User: The target is a protein of the SMP-30/Gluconolaconase/LRE-like region superfamily.

Target sequence: MKTITELARLSAPADMPQSLAWDGETLWMGSLATKRIYQLDTKKWTVLTETEAPGHPFGMVSIGEELRVLCGETSEDNRYIRRLIPGHGFDTIFKLQCPDDTGSQLGYDGATLNVSQWYNQKVLAITEDGEVLKSYDCPRGICGQVIVDGQIYLANTADEDTNDYYLGRIDPTTGQYEDLAKIPFPARALAHDGTHFWTNHRAAGETIRFSL

Starting minibinder: SDELRARPKETKFWNKKASRLRQRIVRAEADDDDDDGGDDAERRVRRLRREFKEANARRREEKAKLLAEVERLRAAGDPDPELEREALELLQH

Modelled complex:
């Protein structure tokens, strides 16, 4: 199995970089340390905007002109999906509890929102009301998700305290998982800018652009 | 304090135990699909799933205690940034 090809390694704008989403022009990143969401220009590697999140921003995905942010809230670490509207901040109307009150990462295929579950090793396709439409199995705990050309790409690991992470793919029409490459560091999140993948080495405070 | 240090270690222990049990279930289900063990394999999977449910509940309890302690210290005006960082590192993903 090959190892990912690292193309760039950049200092994240905040400690403990976690969630990532590509909106078609910019990279959005959430920090667990600051509870803030940063919009980044990837050519200059500069912060364009930042906004306080209602909780710890574990996962993120772009839907239309909006973002969905999976937040851990309260001392119970309850997992909700919140809506961020660039230029306006988080609204108070959209708040969707994750199935089983757990969730690691978000994905969107153009029609349906996906929530990954690290401890259950599943990806769930859900409605806006949180009803589970379909479930996909992953062989390990999921710590990154992005949907590219209808395929579900997953960063996953059996032991988060090691450097033994994997990039894999699920074909949603068959539910079949395939390992694609090794990720030789503790990765968090996945995004895809149309050409390359992005992830974080959270413990190092670094954001990495890579290819297969 | 020692109590503060013990809470991150307890959360880490239960995180690991839940994860290891989940991996054992995946392996046990793969063996059962090969139809090699019959009723014994099914009994083993059921036992592992019960153990996972218990470990996962304990994991969530210990996580909540740790986050509550971080919040208590902050509310008391005595924040502990190292404890908070460690607690956040132990959060799921």
């Amino acid at each position: 199995m090959k190892t990912i090809t690292e193309l760039a390694r950049l200092s994240a704008p905040a400690d403990m970089p976690q969630s990532l989403a590509w909106d078609g022009e910019t990279l959005w990143m959430g920090s667990l340390a600051t509870k803030r969401i940063y919009q980044l220009d990837t050519k200059k590697w500069t912060v364009l905007t930042e906004t306080e999140a209602p909780g710890h921003p574990f996962g993120m995905v772009s839907i239309g002109e909006e973002l969905r942010v999976l937040c851990g809230e309260t001392s119970e670490d309850n997992r909700y999906i919140r809506r961020l509207i660039p230029g306006h901040g988080f609204d108070t109307i959209f708040k969707l509890q994750c199935p089983d009150d757990t969730g690691s990462q978000l994905g969107y295929d153009g029609a349906t929102l996906n929530v990954s579950q690290w401890y259950n090793q599943k990806v769930l396709a859900i409605t806006e009301d949180g009803e589970v439409l379909k479930s996909y199995d992953c062989p390990r705990g999921i710590c990154g998700q992005v949907i590219v050309d209808g395929q579900i790409y997953l960063a996953n690991t059996a032991d988060e305290d090691t450097n033994d992470y994997y990039l894999g793919r699920i074909d949603p029409t068959t539910g079949q998982y395939e390992d694609l490459a090794k990720i030789p560091f503790p990765a968090r999140a996945l995004a895809h800018d149309g050409t390359h993948f992005w992830t974080n080495h959270r413990a190092a405070g670094e954001t990495i652009r890579f290819s297969l | 304090s020692d109590e503060l240090r013990a809470r991150p270690k307890e959360t880490k222990f239960w995180n690991k135990k839940a994860s290891r049990l989940r991996q054992r279930i995946v392996r046990a289900e793969a063996d059962d699909d090969d139809d090699d063990g019959g009723d014994d394999a099914e009994r083993r999977v059921r036992r592992l799933r019960r153990e996972f449910k218990e470990a996962n509940a304990r994991r969530r309890e210990e996580k909540a205690k740790l986050l509550a302690e971080v919040e208590r210290l902050r509310a008391a005006g005595d924040p502990d940034p190292e404890l908070e960082r460690e607690a956040l590192e132990l959060l799921q993903h």

All structures and binding outcomes here are computed predictions, not measurements.

Imagine a variant that differs from this starting template only by Lys12Arg and Asn15Gly. How does its affinity compare?

Reply: Its predicted affinity is much lower. The binder's first helix loses both Lys12's salt bridge to target Asp161 and Asn15's hydrogen bond to target Tyr119. Arginine keeps the charge but finds no steady partner, and glycine may also loosen the helix.

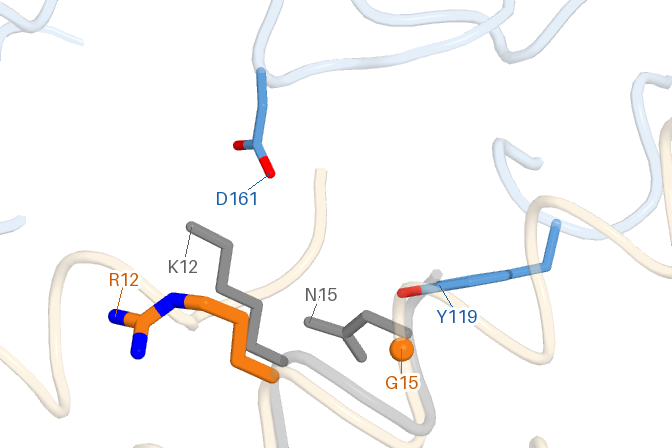
Lys12Arg and Asn15Gly, with old side chains in gray, new ones in orange, and target Tyr119 and Asp161 in blue. Each close-up shows one of several predicted models, with close polar atoms joined by dashes; the text follows the consensus of the predictions, so the two can differ.

User: Consider Arg60Leu with His93Glu. Do they raise, lower or preserve binding?

Reply: They sharply lower predicted binding. In the second helix, Arg60 gives up a salt bridge and a backbone hydrogen bond with target Asp101, leaving leucine against target Asp77. At the binder's tail, Glu93 gains a salt bridge to target Arg188 but sits near target Glu160. The lost pairing and that repulsion may outweigh the gains.

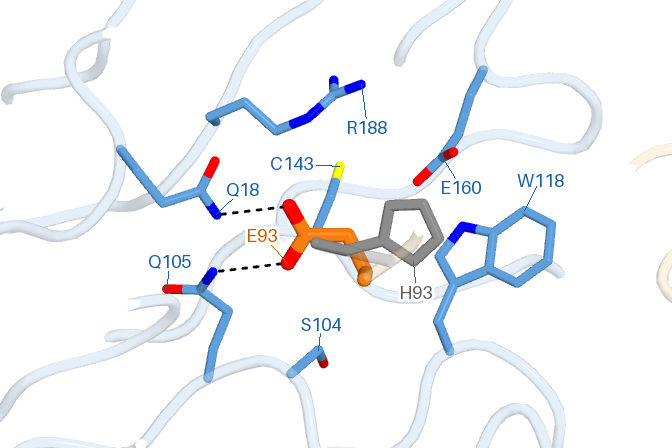
His93Glu among target Gln18, Gln105, Trp118, Glu160 and Arg188.

User: Does the Ser19Ala, Gln92Asp variant bind less or more avidly?

Reply: More avidly, by prediction, so it becomes the template. Ala19 rests against target Trp118 as serine did, and a methyl group may suit that ring better. Asp92 trades contacts with target Trp118 and Tyr119 for salt bridges to target Arg188 and Arg202, though it nears the target's acidic Glu160. Either edit could be responsible.

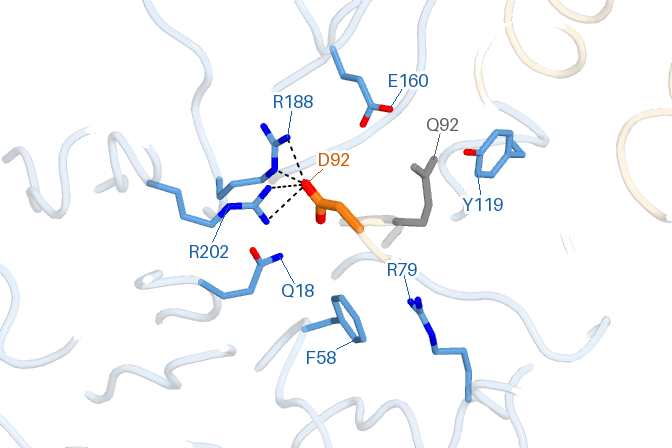
Gln92Asp with target Tyr119, Glu160, Arg188 and Arg202.

User: What happens to binding with Lys12Asp, Arg27Ala, Arg60Lys and Asp92Gln?

Reply: It is predicted to decrease. Asp12 faces target Asp161 with a like charge, Lys60 fails to keep arginine's hold on target Asp101, and Gln92 replaces salt bridges with hydrogen bonds. Each could contribute, while binder position 27 has no steady contact either way.

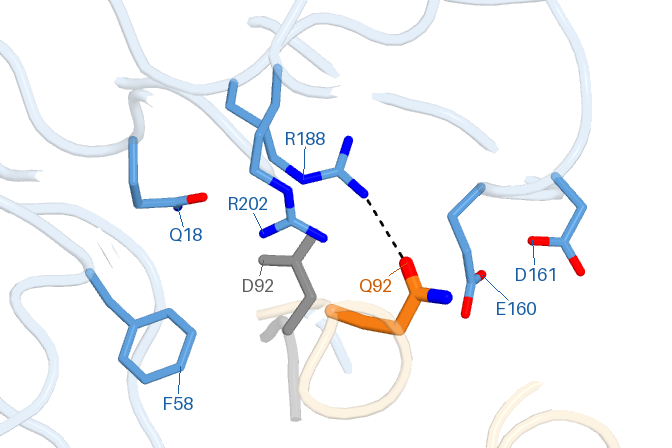
Asp92Gln near target Glu160, Arg188 and Arg202.

User: Imagine the template with Ala19Arg, Ala30Asp, Pro79Ser and Asp92Gln. How does affinity compare?

Reply: Modelled affinity is lower. Arg19 leaves target Trp118 to pair with target Asp159 and Glu160, while binder Lys12 and Lys16 each lose a salt bridge, perhaps through competition for that acidic loop. Gln92 again forfeits aspartate's salt bridges. The other edits lie outside the interface.

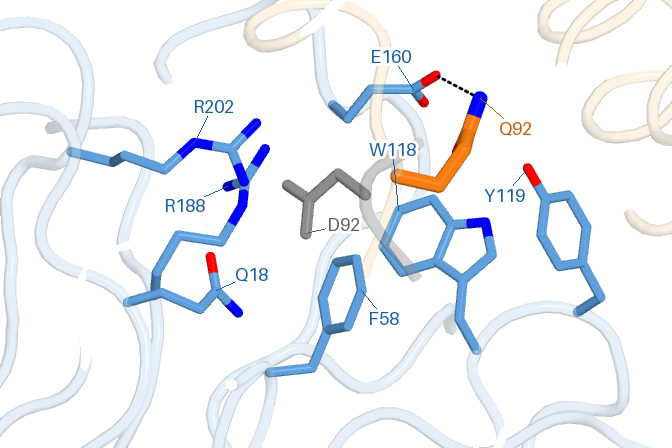
Asp92Gln beside target Trp118, Arg188 and Arg202.

User: Consider Gln23Asn and Arg49Glu. Is binding raised, lowered or preserved?

Reply: It is raised in the prediction, and both edits join the template. The shorter Asn23 keeps the hydrogen bond to target Gln121 and switches its backbone partner from target Pro139 to Ala158. Binder Arg22 gains a bond to the backbone of target Tyr119, suggesting a better-seated helix. Position 49 has no steady contact, though its charge reversal may matter.

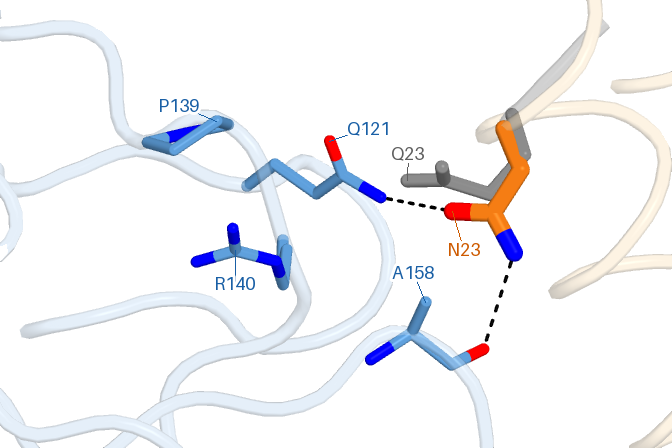
Gln23Asn with target Gln121, Pro139 and Ala158.

User: Does a variant with Arg60Leu, Leu73Arg, Glu89Gln and Asp92Gln bind less or more avidly?

Reply: Far less avidly, as modelled. Leu60 cannot pair with target Asp101, nor can Gln92 form salt bridges with target Arg188 and Arg202. New hydrogen bonds from Gln92 to target Tyr119 and Glu160, and Gln89's contact with target Met16, apparently fail to compensate. Binder position 73 stays off the interface.

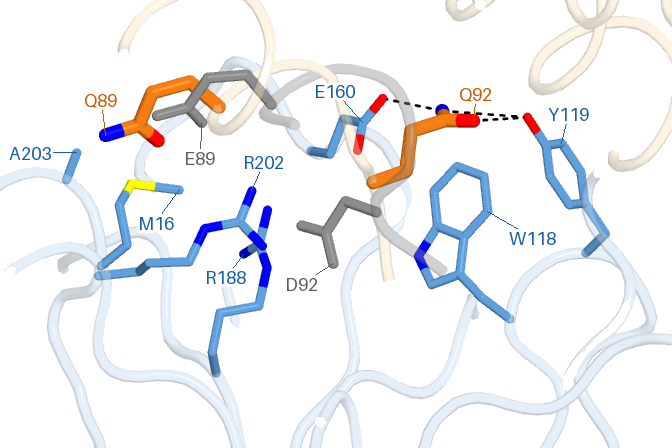
Asp92Gln and Glu89Gln with target Met16, Tyr119, Glu160 and Arg202.

User: If I introduce Ala18Ser, Val26Thr, Lys53Asn and Lys63Gln, what happens?

Reply: Predicted binding increases, making this the template. Thr26 hydrogen-bonds to target Gln121, which valine only grazed. Gln63 gives up a salt bridge to target Asp77 but removes a positive charge beside target Arg79, possibly a worthwhile trade. Ser18 lies against target Tyr119 as alanine did, and position 53 has no steady partner. Binder Asp92 also shifts its contacts toward target Arg79 and Thr102. No single edit can take the credit.

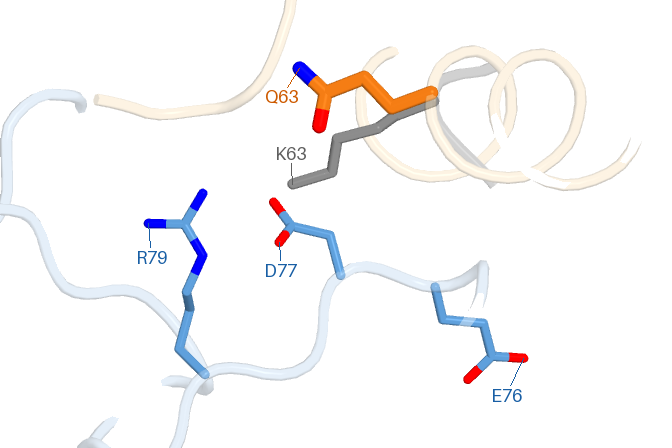
Lys63Gln near target Glu76, Asp77 and Arg79.

User: Imagine adding Lys16Arg, Arg22His, Gln63Asn and Asp92Gln. How does affinity compare?

Reply: It is predicted to be much lower, with no reliable placement of the binder, so the new contacts are unknown. In the template, Lys16 pairs with target Asp159 and Asp161, Arg22 bonds to target Tyr119 and Asn120, and Asp92 bonds to target Thr102. The replacements may disturb these links.

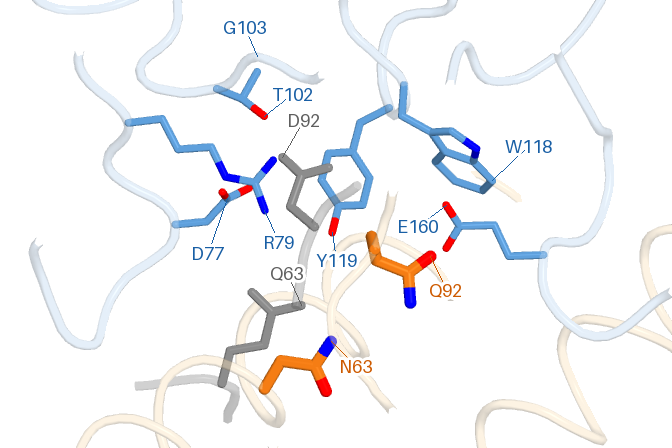
Asp92Gln and Gln63Asn with target Asp77, Arg79, Thr102 and Tyr119.

User: Consider Asn15Leu, Thr26Ile, Leu67Thr and Arg85Asn. Do they raise, lower or preserve binding?

Reply: They greatly lower expected binding, and the complex is too uncertain to read. Chemically, Ile26 lacks the hydroxyl for bonding to target Gln121, and Asn85, in the third helix, lacks the charge that paired with target Asp15.

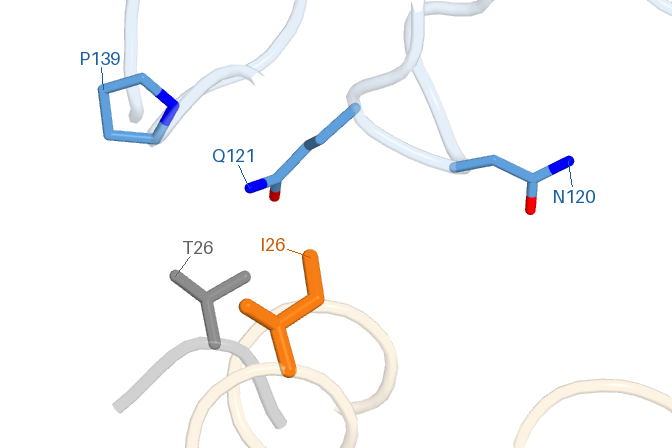
Thr26Ile beside target Asn120, Gln121 and Pro139.

User: Is binding less or more avid with Ala19Ile, Glu89Met, Leu91Val and His93Asp?

Reply: Far less avid in the prediction, which settles on no trustworthy arrangement. Judging from the template, Ile19 may crowd target Trp118, Met89 cannot keep the salt bridge to target Arg202, Val91 may fall short of target Phe58, and Asp93 may repel target Glu160.

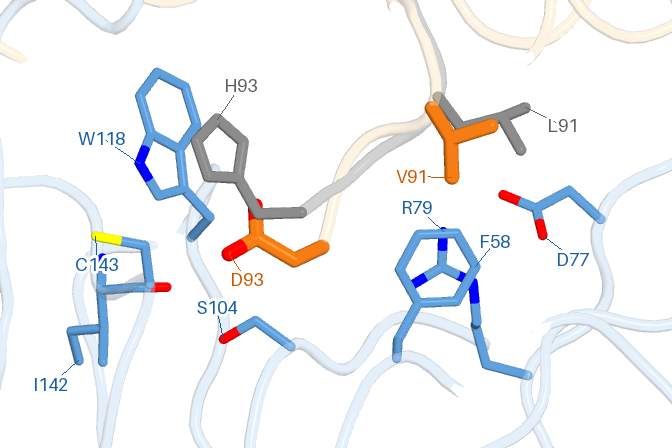
His93Asp and Leu91Val laid onto the template's pose, with target Phe58, Asp77, Trp118 and Cys143.

User: What happens if I introduce Lys12His and Lys16Pro?

Reply: Computed binding drops steeply, and the binder's position is unresolved. Both lysines paired with the target's acidic loop at Asp159 and Asp161. Histidine is mostly neutral, and proline both removes a charge and tends to break helices, plausibly explaining the loss.

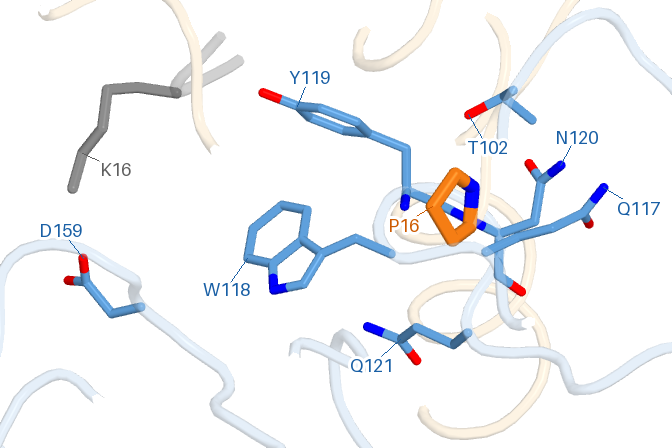
Lys16Pro laid onto the template's pose, near target Trp118, Tyr119 and Asp159.

User: Imagine only Glu89Gly and Leu91Phe. How does affinity compare with the template's?

Reply: Predicted affinity is much lower. Glycine loses glutamate's salt bridge to target Arg202 and most of its contact with target Met16. Leu91 nestled against target Phe58 and Asp77, whereas phenylalanine only brushes target Phe58 and Arg79, suggesting that shape matters more here than bulk.

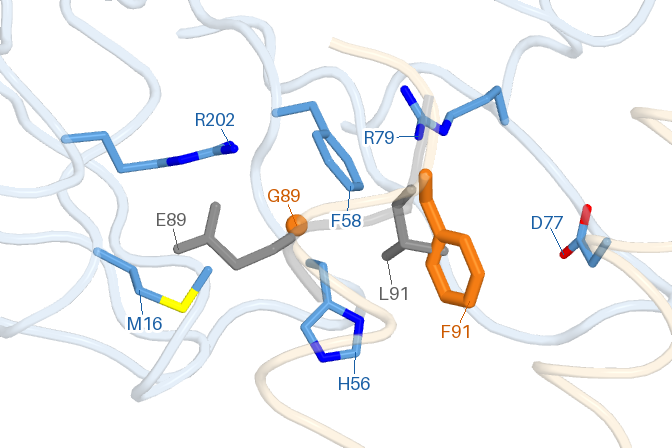
Leu91Phe and Glu89Gly with target Met16, Phe58, Arg79 and Arg202.

User: Consider Phe52Arg, Arg59Lys, Arg85Glu and His93Arg. Does binding rise, fall or hold?

Reply: It is predicted to fall a long way, with no dependable structure to show why. Phe52 and Arg59 both leaned on target Tyr119. Glu85 could repel target Asp15, and Arg93 may not fit histidine's place beside target Trp118 and Cys143.

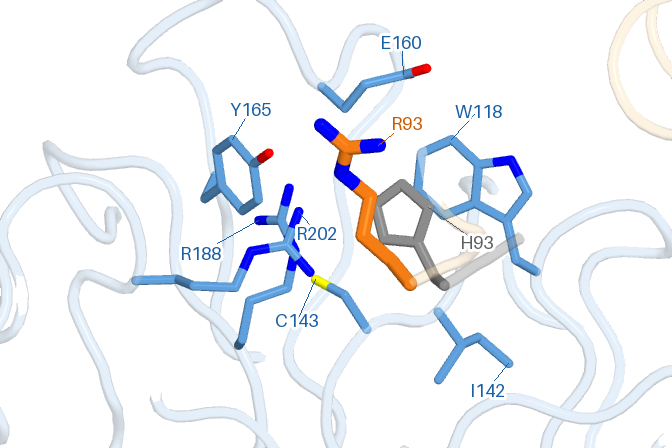
His93Arg among target Trp118, Cys143, Glu160 and Arg188.

User: Does the Arg60Leu, Lys65Glu variant bind less or more avidly?

Reply: Much less avidly, by prediction. Leu60 loses arginine's bonds to target Asp101 and finds no steady substitute. Position 65 has no lasting contact before or after, so losing Arg60 is the likelier cause, consistent with the earlier variants that replace it.

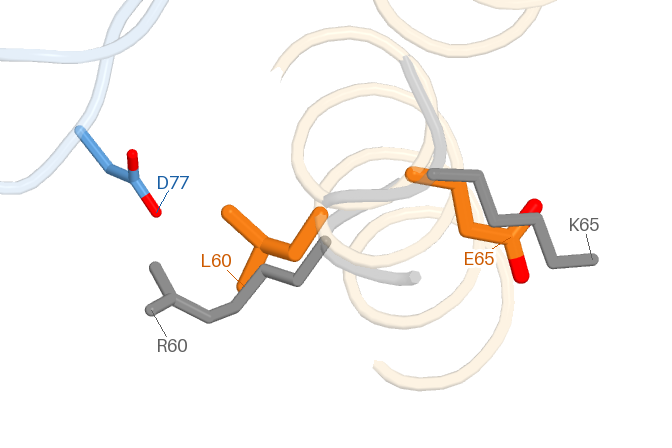
Arg60Leu and Lys65Glu with target Asp77, the old binder laid onto the new pose.

User: What happens with Ala19Leu, Phe52Leu, Arg60Ser and Leu91Tyr?

Reply: Modelled binding decreases greatly, and no clear docking emerges. Ser60 cannot form the salt bridge to target Asp101, while the larger Leu19 and Tyr91 may fit poorly against target Trp118 and Phe58, respectively.

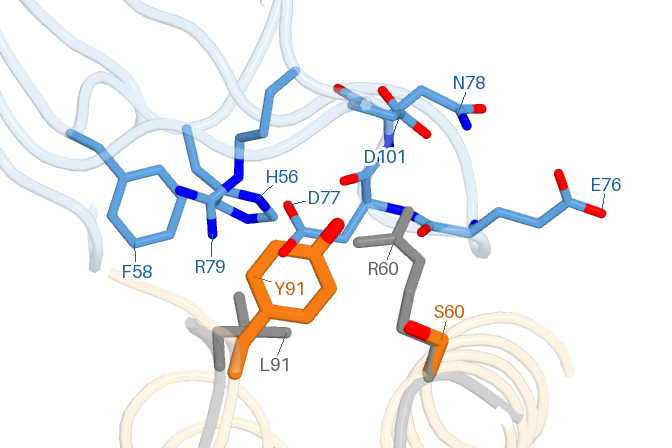
Arg60Ser and Leu91Tyr laid onto the template's pose, with target Phe58, Asp77 and Asp101.

User: Imagine a variant with Asn23Tyr and Asp92Met. How does its affinity compare?

Reply: Expected affinity is far lower, and its contacts cannot be assigned. Asn23 hydrogen-bonded to target Gln121 and Ala158, and Asp92 to target Arg79 and Thr102. Bulkier, less polar side chains may not suit either site.

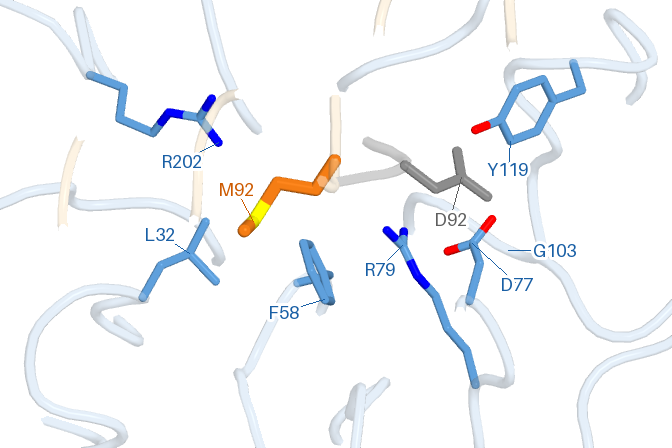
Asp92Met near target Arg79, Gly103 and Tyr119.

User: Which design is best overall, and what does this target want from a binder?

Reply: The best carries Ala18Ser, Ser19Ala, Gln23Asn, Val26Thr, Arg49Glu, Lys53Asn, Lys63Gln and Gln92Asp. It is predicted to bind far better than the start, with a confidently modelled interface.

Its sequence: SDELRARPKETKFWNKKSARLRNRITRAEADDDDDDGGDDAERRVRRLEREFNEANARRREEQAKLLAEVERLRAAGDPDPELEREALELLDH

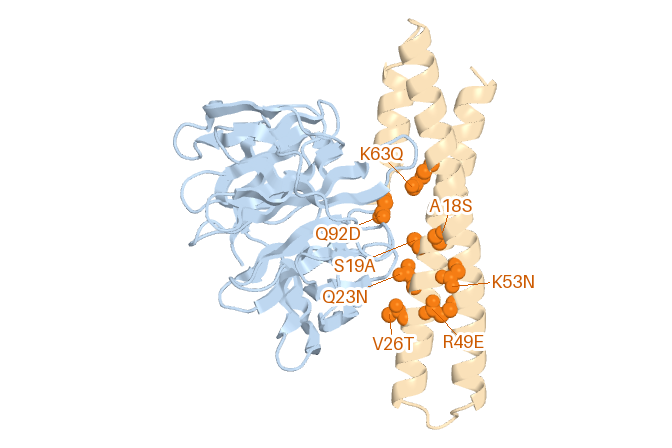
The final complex, with the target pale blue, the binder pale orange and side chains that differ from the start as orange spheres.

Because the edits come in groups, individual preferences are inferences. The predictions favor positive charges facing the target's aspartates: binder Lys12 and Lys16 at the Asp159 to Asp161 loop, Arg85 at Asp15, and especially Arg60 at Asp101. Along the first helix, they favor a small Ala19 against target Trp118, and hydrogen-bonding Arg22, Asn23 and Thr26 around target Tyr119 to Gln121. A neutral Gln63 appears to suit the neighborhood of target Arg79.

Toward the binder's tail, they favor acidic Glu89 by target Arg202, aliphatic Leu91 on target Phe58, short, acidic Asp92 by target Arg79 and Thr102, and His93 against target Trp118. They disfavor variants that replace Arg60 or Asp92, put glycine or proline in the first helix, or add bulk at binder positions 19, 23 or 91.